# A nanobody against a tRNA synthetase anticodon-binding domain

The surface this nanobody covers is made of helices and loops, with many lysines and arginines among its exposed side chains. It belongs to the target, an aminoacyl-tRNA synthetase class I anticodon-binding domain-containing protein from Actinomycetes.

Target sequence: MAEFTQACVPWLTGPFPTEEERAERGYGITPPPWDADRYDPAVFAQVAELVQTRIAVLSEVPSYVDFLFTDEPVIDEASWAKASKDAGILPDVIAALRELPSWDTESLKNTVVTVGEAHGLKLGKAQAPVRVAVTGRSVGLPLFESLEVLGRERTLRRLVRLSPDAA

Starting nanobody: EVQLVESGGGVVQPGGSLRLSCVASRIDVDDYDMAWYRQTPGNQRDWLATIDDDGKLYYADSVKGRFTVSRDNAKNTVYLQMNSLRPEDTALYYCRDLHDQYWGQGTLVTVSS

Predicted starting complex, target first:
């Protein structure tokens, strides 16, 4: 296990001090929002370098990867309030991704670029509703690398949940 | 891959001014939230200013009134205009894309007589 990945383990899996132990000691690692058995080191390994280049301290790691280890992300209301302005592209994104032959970073990015252009949006704005639907927030790891790791089924399920056109 | 390249750092006397530049590749600076940070040795990077994708401007209290963030979309460049510089502004200054959270390499500003 790479030195960085090994250093992250206590922040991703524990054992975590109890709330009483943290209060008694005045410090402690806050548990991530997933059960310890949801953590998959093979999944984390796929994003570890992206995490490493973005954090200042190890305590930031869980927030970059929580969407990979939870069933459904908690949606940040402020992030969605802004991103939902462009959520009208989601039905077309969902349709295109369902038909995508290869689930890889480049194909995912090109799909969102193409759908975005059809809606008059550049990639930054086109990807915003996708990022919030999949991760719960407007900031994080590079989106398309994240989608490749997350996989087709989980990506589509999260997009459908937030799509304005349920019909 | 996104790259952010800062420039314009240097040595300046207290009370002086500098303009930093951040040239972006592979993203359009008007389509992303772009920010400036600085870092002194042994400390975390401190947020200074943001220009969001709608062009709204945000500043940390420590620099409000002295620093101005702006962009030139034709040059795909974000600027930080720094006025009334103080020795405490001595730091390595970074540009950041806030959505995918890429960092630039930094440009050094030294405020010294």
């Amino acid at each position: 296990m790479a030195e960085f990945t090994q250093a992250c383990v206590p922040w991703l899996t524990g054992p975590f001090p109890t709330e009483e132990e943290r209060a008694e000691r005045g410090y402690g690692i806050t548990p991530p929002p997933w059960d310890a058995d949801r953590y998959d080191p093979a999944v984390f390994a796929q994003v570890a370098e992206l995490v490493q280049t973005r954090i200042a301290v190890l305590s930031e790691v869980p927030s970059y990867v929580d969407f990979l280890f939870t069933d459904e992300p908690v949606i940040d209301e402020a992030s969605w309030a802004k991103a939902s302005k462009d959520a009208g592209i989601l039905p077309d994104v969902i349709a295109a991704l369902r038909e995508l032959p290869s689930w890889d970073t480049e194909s995912l990015k090109n799909t969102v670029v193409t759908v975005g252009e059809a809606h008059g949006l550049k990639l930054g704005k086109a990807q915003a509703p996708v990022r919030v639907a999949v991760t719960g927030r407007s900031v994080g790891l590079p989106l398309f690398e994240s989608l490749e790791v997350l996989g087709r089924e989980r990506t589509l399920r999260r997009l459908v949940r937030l799509s304005p056109d349920a019909a | 891959e996104v790259q952010l390249v800062e420039s314009g750092g240097g040595v300046v006397q207290p009370g002086g001014s500098l303009r930093l530049s951040c040239v972006a590749s592979r993203i359009d600076v008007d389509d992303y939230d772009m920010a400036w940070y600085r870092q002194t040795p042994g400390n975390q990077r401190d947020w200074l200013a943001t220009i969001d994708d709608d062009g709204k401007l945000y500043y940390a209290d420590s620099v409000k009134g002295r620093f101005t963030v702006s962009r030139d979309n034709a040059k795909n460049t974000v600027y930080l205009q720094m006025n009334s510089l103080r020795p405490e502004d001595t730091a390595l200054y970074y540009c950041r894309d806030l959505h995918d959270q890429y960092w630039g390499q930094g440009t050094l500003v030294t405020v010294s007589s």

However plausible they seem, the structures and binding effects described here are all computed, not measured. Numbering runs sequentially along each chain and follows no antibody scheme. Each round makes substitutions in the reference, the best binder so far.

## The binding loops, CDR1 to CDR3

In round 1, D31L, H99N and Y102G render the binder far less sticky toward the target, as modelled. In the reference, CDR1's Asp31 pairs with target Lys125, while CDR3's His99 bonds backbone to backbone with target Gly140 and its Tyr102 rests against target Arg54 and Pro142. The variant has no reliable pose, and no single substitution can be blamed.

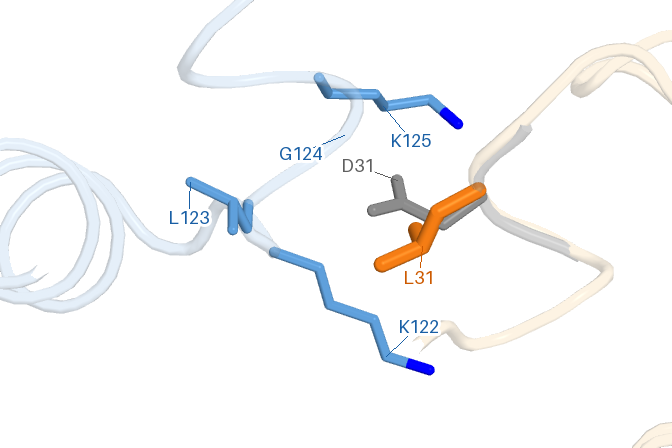
D31L laid onto the reference pose, with the old side chain gray, the new one orange and target Lys122 to Lys125 blue. The close-ups each come from a single predicted structure, whose polar contacts are dashed; the text goes by what most predictions agree on, which may be fewer bonds.

With D28E and D100Y, in round 2, the binder is expected to bind much less avidly. These replace the acids paired with target Lys122 and Arg131, respectively. Glutamate keeps the charge and tyrosine does not, so D100Y is the likelier cause, but it is not tested alone and the variant's placement is uncertain.

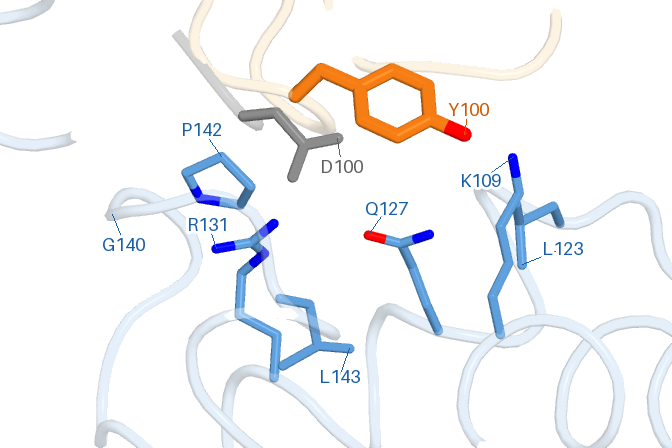
D100Y with target Gln127, Arg131, Pro142 and Leu143.

In round 3, D53L with H99Y boosts predicted binding. In CDR2, Leu53 trades salt bridges to target Lys82 and Lys125 for packing against Gly124 and Lys125. Binder Tyr99 keeps the backbone bond to target Gly140 and adds one from its own backbone to target Arg131. Either substitution could account for the gain, and both enter the new reference.

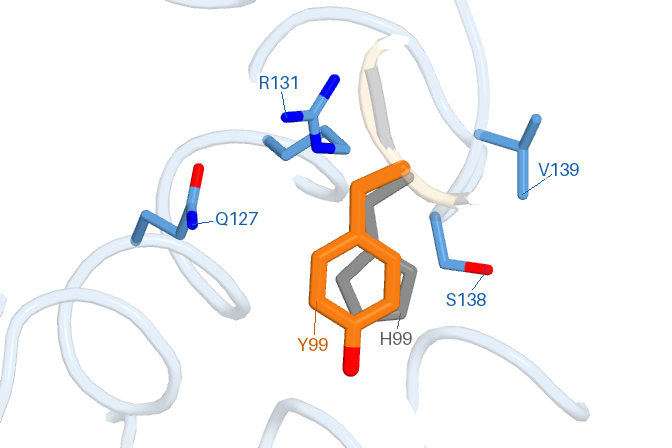
H99Y with target Gln127, Arg131, Ser138 and Val139.

## CDR3 around target Arg131 and the Gly140 loop

Round 4 modifies the binder through R96Y and Q101E, and its computed affinity falls sharply. Binder Arg96 only grazes the target, but its Gln101 lies against target Arg54, Tyr64 and Val139 and hydrogen-bonds to Tyr64 and the Gly140 backbone. Glutamate lacks the amide's hydrogen-bond donor, which may matter, though there is no dependable pose to check.

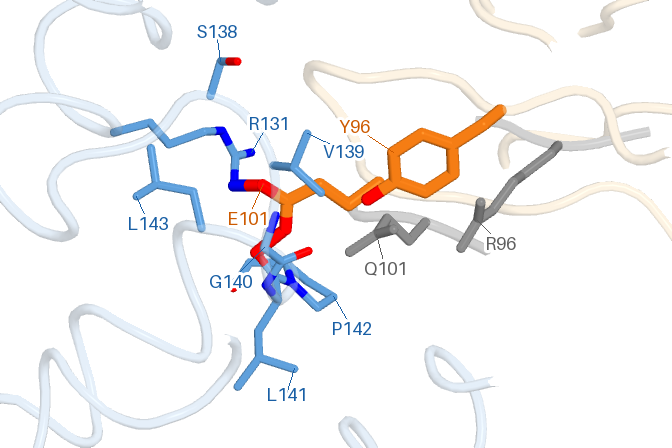
Q101E and R96Y with target Arg131 and Ser138 to Leu143.

In round 5, D100Q alone is predicted to make the binder much less sticky. Binder Asp100 forms a salt bridge with target Arg131, sits against Pro142 and hydrogen-bonds to the Leu143 backbone. Glutamine is neutral and longer, and the variant cannot be placed with confidence, suggesting that charge, length or both help anchor the loop.

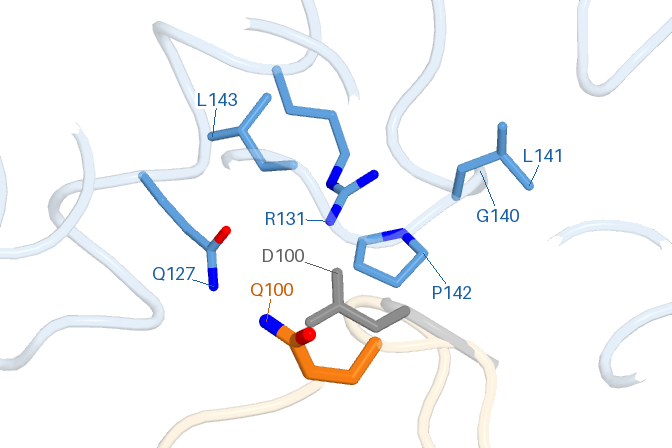
D100Q with target Arg131, Pro142 and Leu143.

With Y32L and D100F, round 6's binder is expected to bind far less avidly. Binder Tyr32 only brushes target Gln127, whereas phenylalanine at 100 can make none of aspartate's polar side-chain bonds. That is a plausible cause, but the substitutions come together and yield no trustworthy pose.

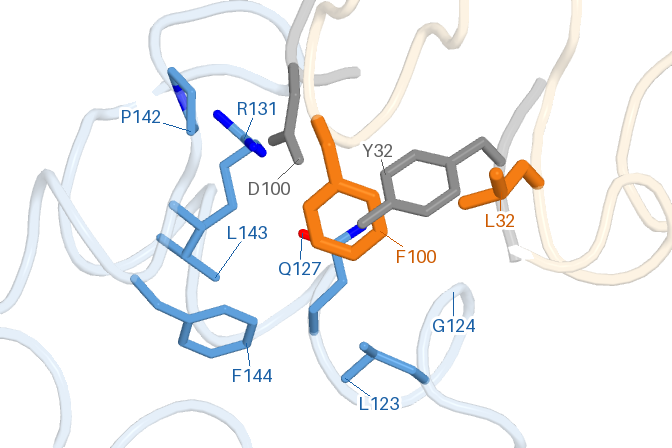
D100F and Y32L with target Gly124, Gln127, Arg131 and Pro142.

In round 7, D100E greatly reduces predicted binding. Glutamate retains the contacts with target Arg54, Arg131, Pro142 and Leu143, so these do not explain the drop. Elsewhere, binder Tyr99 loses its backbone bond to target Arg131, and binder Asp31 rearranges against target Gly124. The extra methylene may displace its neighbours; charge alone appears insufficient.

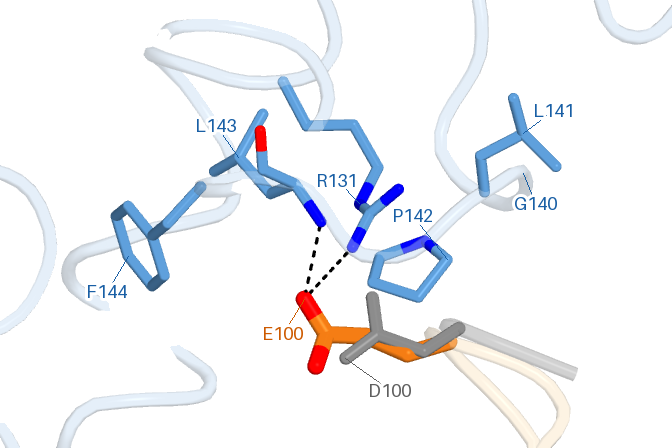
D100E with target Arg131 and Gly140 to Phe144.

Round 8 brings D33E and D100N, and modelled affinity falls steeply, with no settled pose. Binder Asp33 has no consistent target contact in this reference. Asparagine at 100 keeps aspartate's size but drops its charge, hinting that size alone is also insufficient, although D33E may contribute.

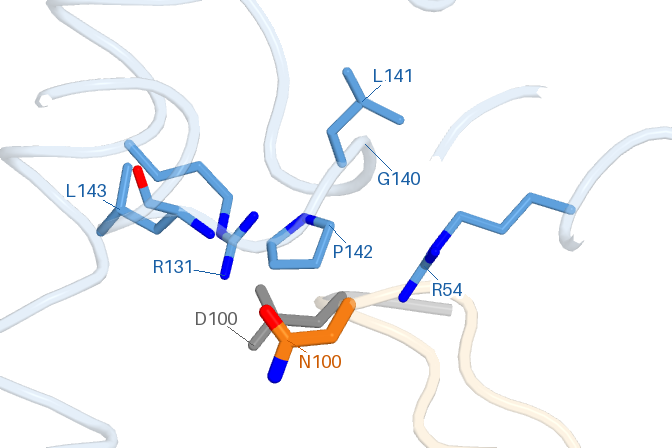
D100N laid onto the reference pose, with target Arg54, Arg131 and Leu143.

In round 9, L98S leaves the binder far less sticky in the prediction. Leucine and serine both just skim target Val139, so direct contact offers little explanation. As with D100E, the bond from binder Tyr99 to target Arg131 disappears. Leucine may help hold CDR3 in shape.

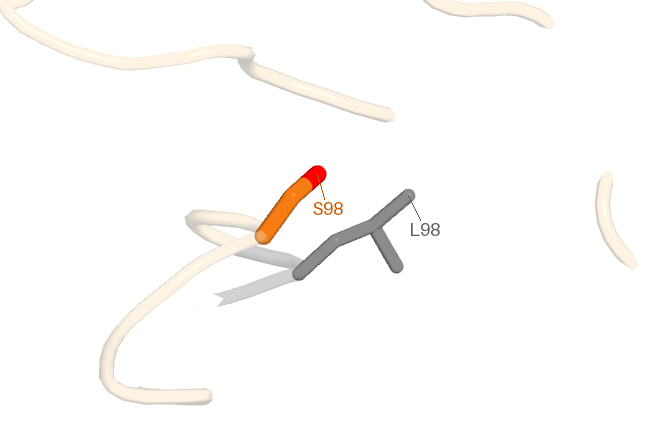
L98S, with no target residue near enough to draw.

With D31R and D100H, in round 10, the binder is predicted to bind much less avidly. Binder Asp31 lies against target Leu123 and Gly124, so arginine would bring positive charge to a stretch flanked by lysines. Histidine removes the acid facing target Arg131. Either could hurt, and no convincing pose emerges.

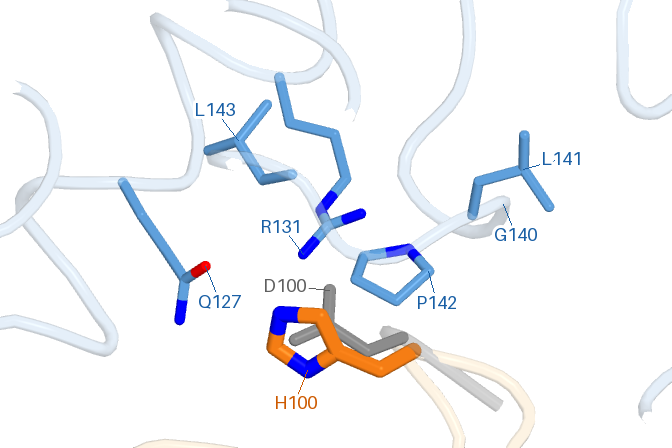
D100H laid onto the reference pose, with target Gln127, Arg131 and Pro142.

## The patch at target Arg54 and Tyr64

In round 11, Y102W boosts computed binding. Tryptophan keeps tyrosine's packing against target Arg54 and Pro142 and also reaches Leu50, probably burying more nonpolar surface with its larger ring system. The reference now carries D53L, H99Y and Y102W.

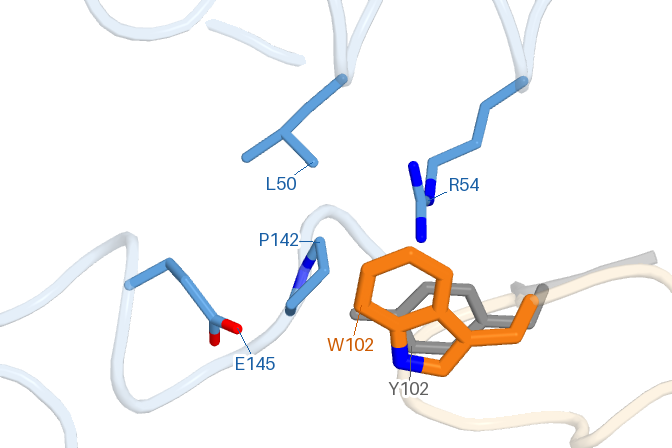
Y102W with target Leu50, Arg54, Pro142 and Glu145.

Round 12 alters the binder through Q101G, and its predicted affinity falls a long way. Without a side chain, the position loses its hydrogen bonds to target Tyr64 and Gly140 and most of its packing. Binder Trp102 also slips off target Pro142, consistent with a looser loop.

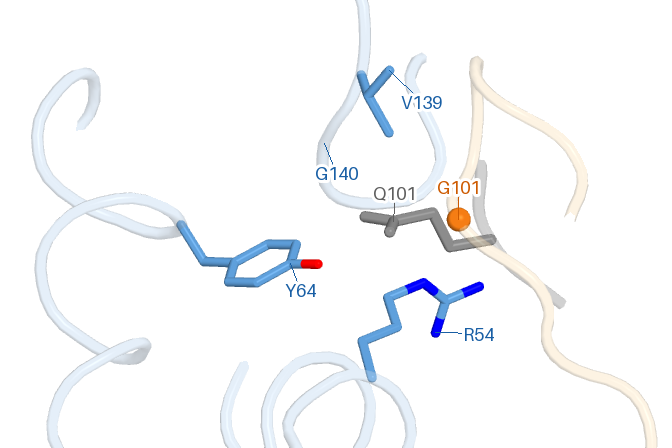
Q101G with target Arg54, Tyr64, Val139 and Gly140.

In round 13, L53D, Q101S and W102Y render the modelled binder stickier. Binder Asp53 regains its salt bridges to target Lys82 and Lys125, and binder Asp31 again pairs with that same Lys125. Serine at 101 gives up the hydrogen bond to target Tyr64 but still packs against Arg54 and Tyr64 and bonds to Gly140, while its backbone gains a bond to Arg54. Tyrosine at 102 no longer reaches target Leu50.

Restored charge pairing may outweigh the lost packing, but the credit belongs to the set. This becomes the reference and, since two substitutions are reversions, it differs from the start only by H99Y and Q101S.

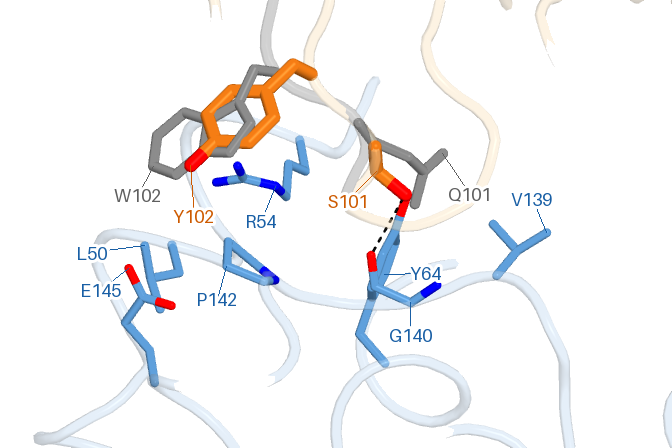
Q101S and W102Y with target Leu50, Arg54, Tyr64, Gly140 and Pro142.

With R96F, in round 14, the binder is expected to bind about as before. A hydrogen bond to target Tyr64 gives way to packing against target Val139, apparently an even exchange. The reference keeps Arg96.

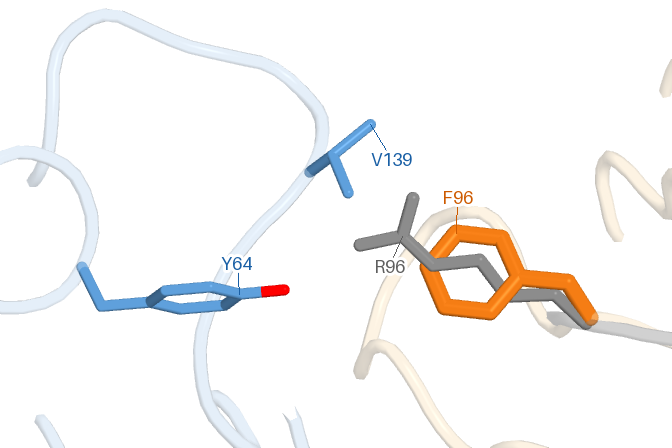
R96F with target Tyr64 and Val139.

## The target stretch from Lys122 to Arg131

In round 15, Y32F, Y99D and D100Q reduce predicted binding. Phenylalanine at 32 still rests against target Gly124. Aspartate at 99 keeps the backbone bonds but loses tyrosine's packing against target Gly124 and Gln127. Glutamine at 100 retains only its backbone bond to target Arg54. Losing the Arg131 salt bridge probably contributes, given round 5.

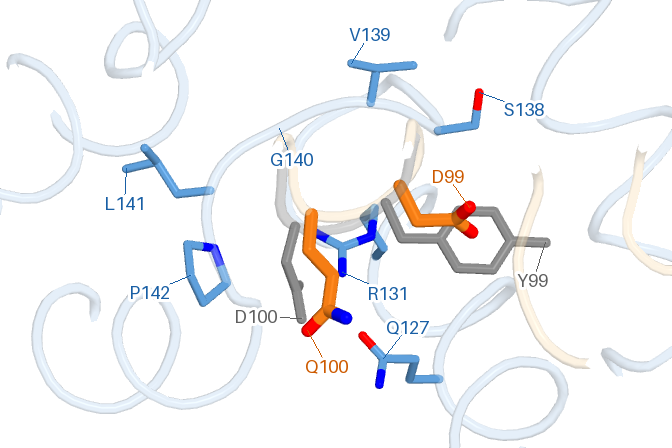
Y99D and D100Q with target Gln127, Arg131, Gly140 and Pro142.

Round 16 changes the binder through D28S, and its computed affinity holds roughly steady. The salt bridge to target Lys122 goes, but binder Asp30 takes up that lysine, which may compensate. The substitution is not carried forward.

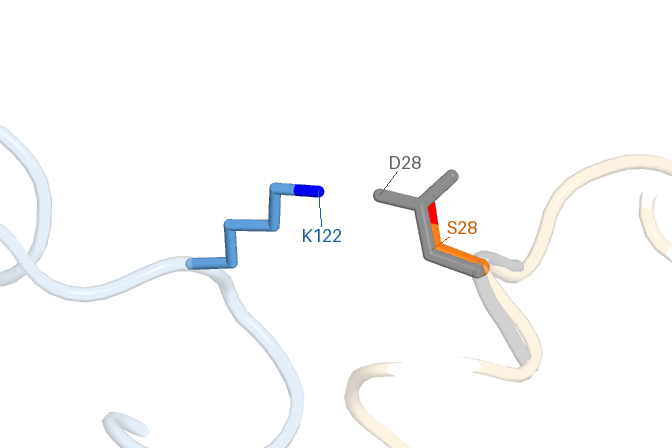
D28S with target Lys122.

In round 17, Y58K, Y99Q and S101G are predicted to render the binder far less sticky. Position 58, in CDR2, makes no lasting contact either way. Glutamine at 99 loses the ring's packing, and glycine at 101 loses its bonds to target Arg54 and Gly140. This echoes round 12, though glycine's share is not isolated here.

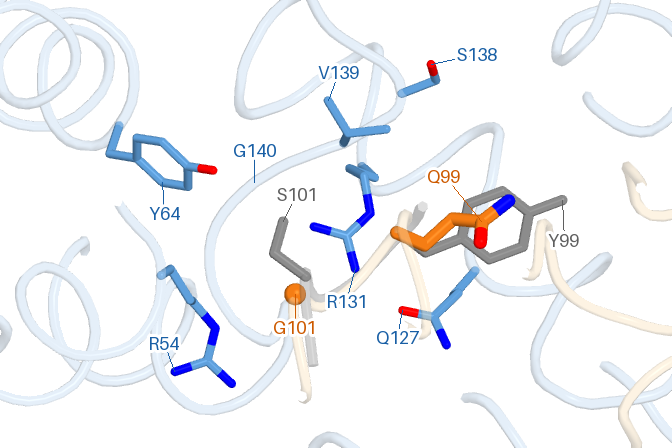
Y99Q and S101G with target Arg54, Tyr64, Gln127 and Gly140.

With D31T, R96Y and Y99Q, in round 18, the binder is expected to bind much less avidly. Threonine at 31 still packs but loses the salt bridge to target Lys125 and the bonds to the nearby backbone. Tyrosine at 96 drops the bond to target Tyr64. Glutamine at 99 replaces packing against target Gly124 and Gln127 with hydrogen bonds, which seemingly cannot offset the combined losses.

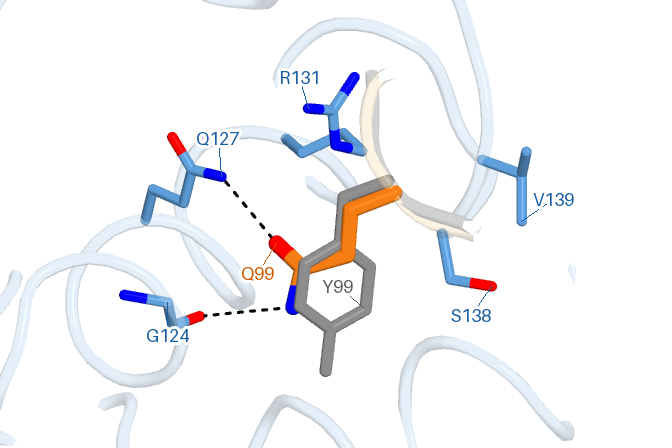
Y99Q with target Gly124, Gln127 and Arg131.

## The whole interface

The best design is that of round 13, carrying H99Y and Q101S. It is predicted to bind far better than the start, and its interface is modelled with confidence.

Final nanobody: EVQLVESGGGVVQPGGSLRLSCVASRIDVDDYDMAWYRQTPGNQRDWLATIDDDGKLYYADSVKGRFTVSRDNAKNTVYLQMNSLRPEDTALYYCRDLYDSYWGQGTLVTVSS

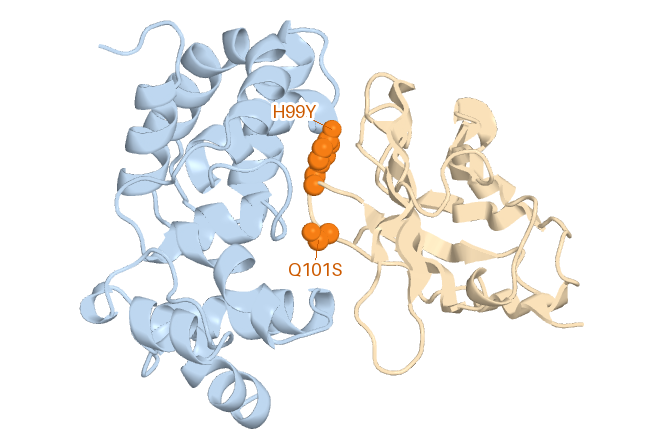
The final complex, with the target pale blue, the binder pale orange and the H99Y and Q101S side chains as orange spheres.

The predictions favor a binder anchored by CDR3, with aspartate at 100 facing target Arg131 and the Leu143 backbone. Every variant that replaces it fares worse, even with glutamate. Around it, they favor leucine at 98, tyrosine at 99, and a neutral hydrogen-bonding side chain at 101, serine or glutamine, that reaches target Gly140. Position 102 suits an aromatic ring against target Arg54 and Pro142. Tryptophan beats tyrosine when compared alone, but is untested alongside binder Asp53 and Ser101.

In the favored design, acids at binder positions 31, 33 and 52 to 54 meet target Lys82, Lys85 and Lys125, though their individual worth is not isolated. Positions 28 and 96 tolerate serine and phenylalanine, respectively. The predictions argue against lengthening or neutralizing the acid at 100, putting glycine at 101, or shrinking the leucine at 98 to serine, however slight its direct contact may look.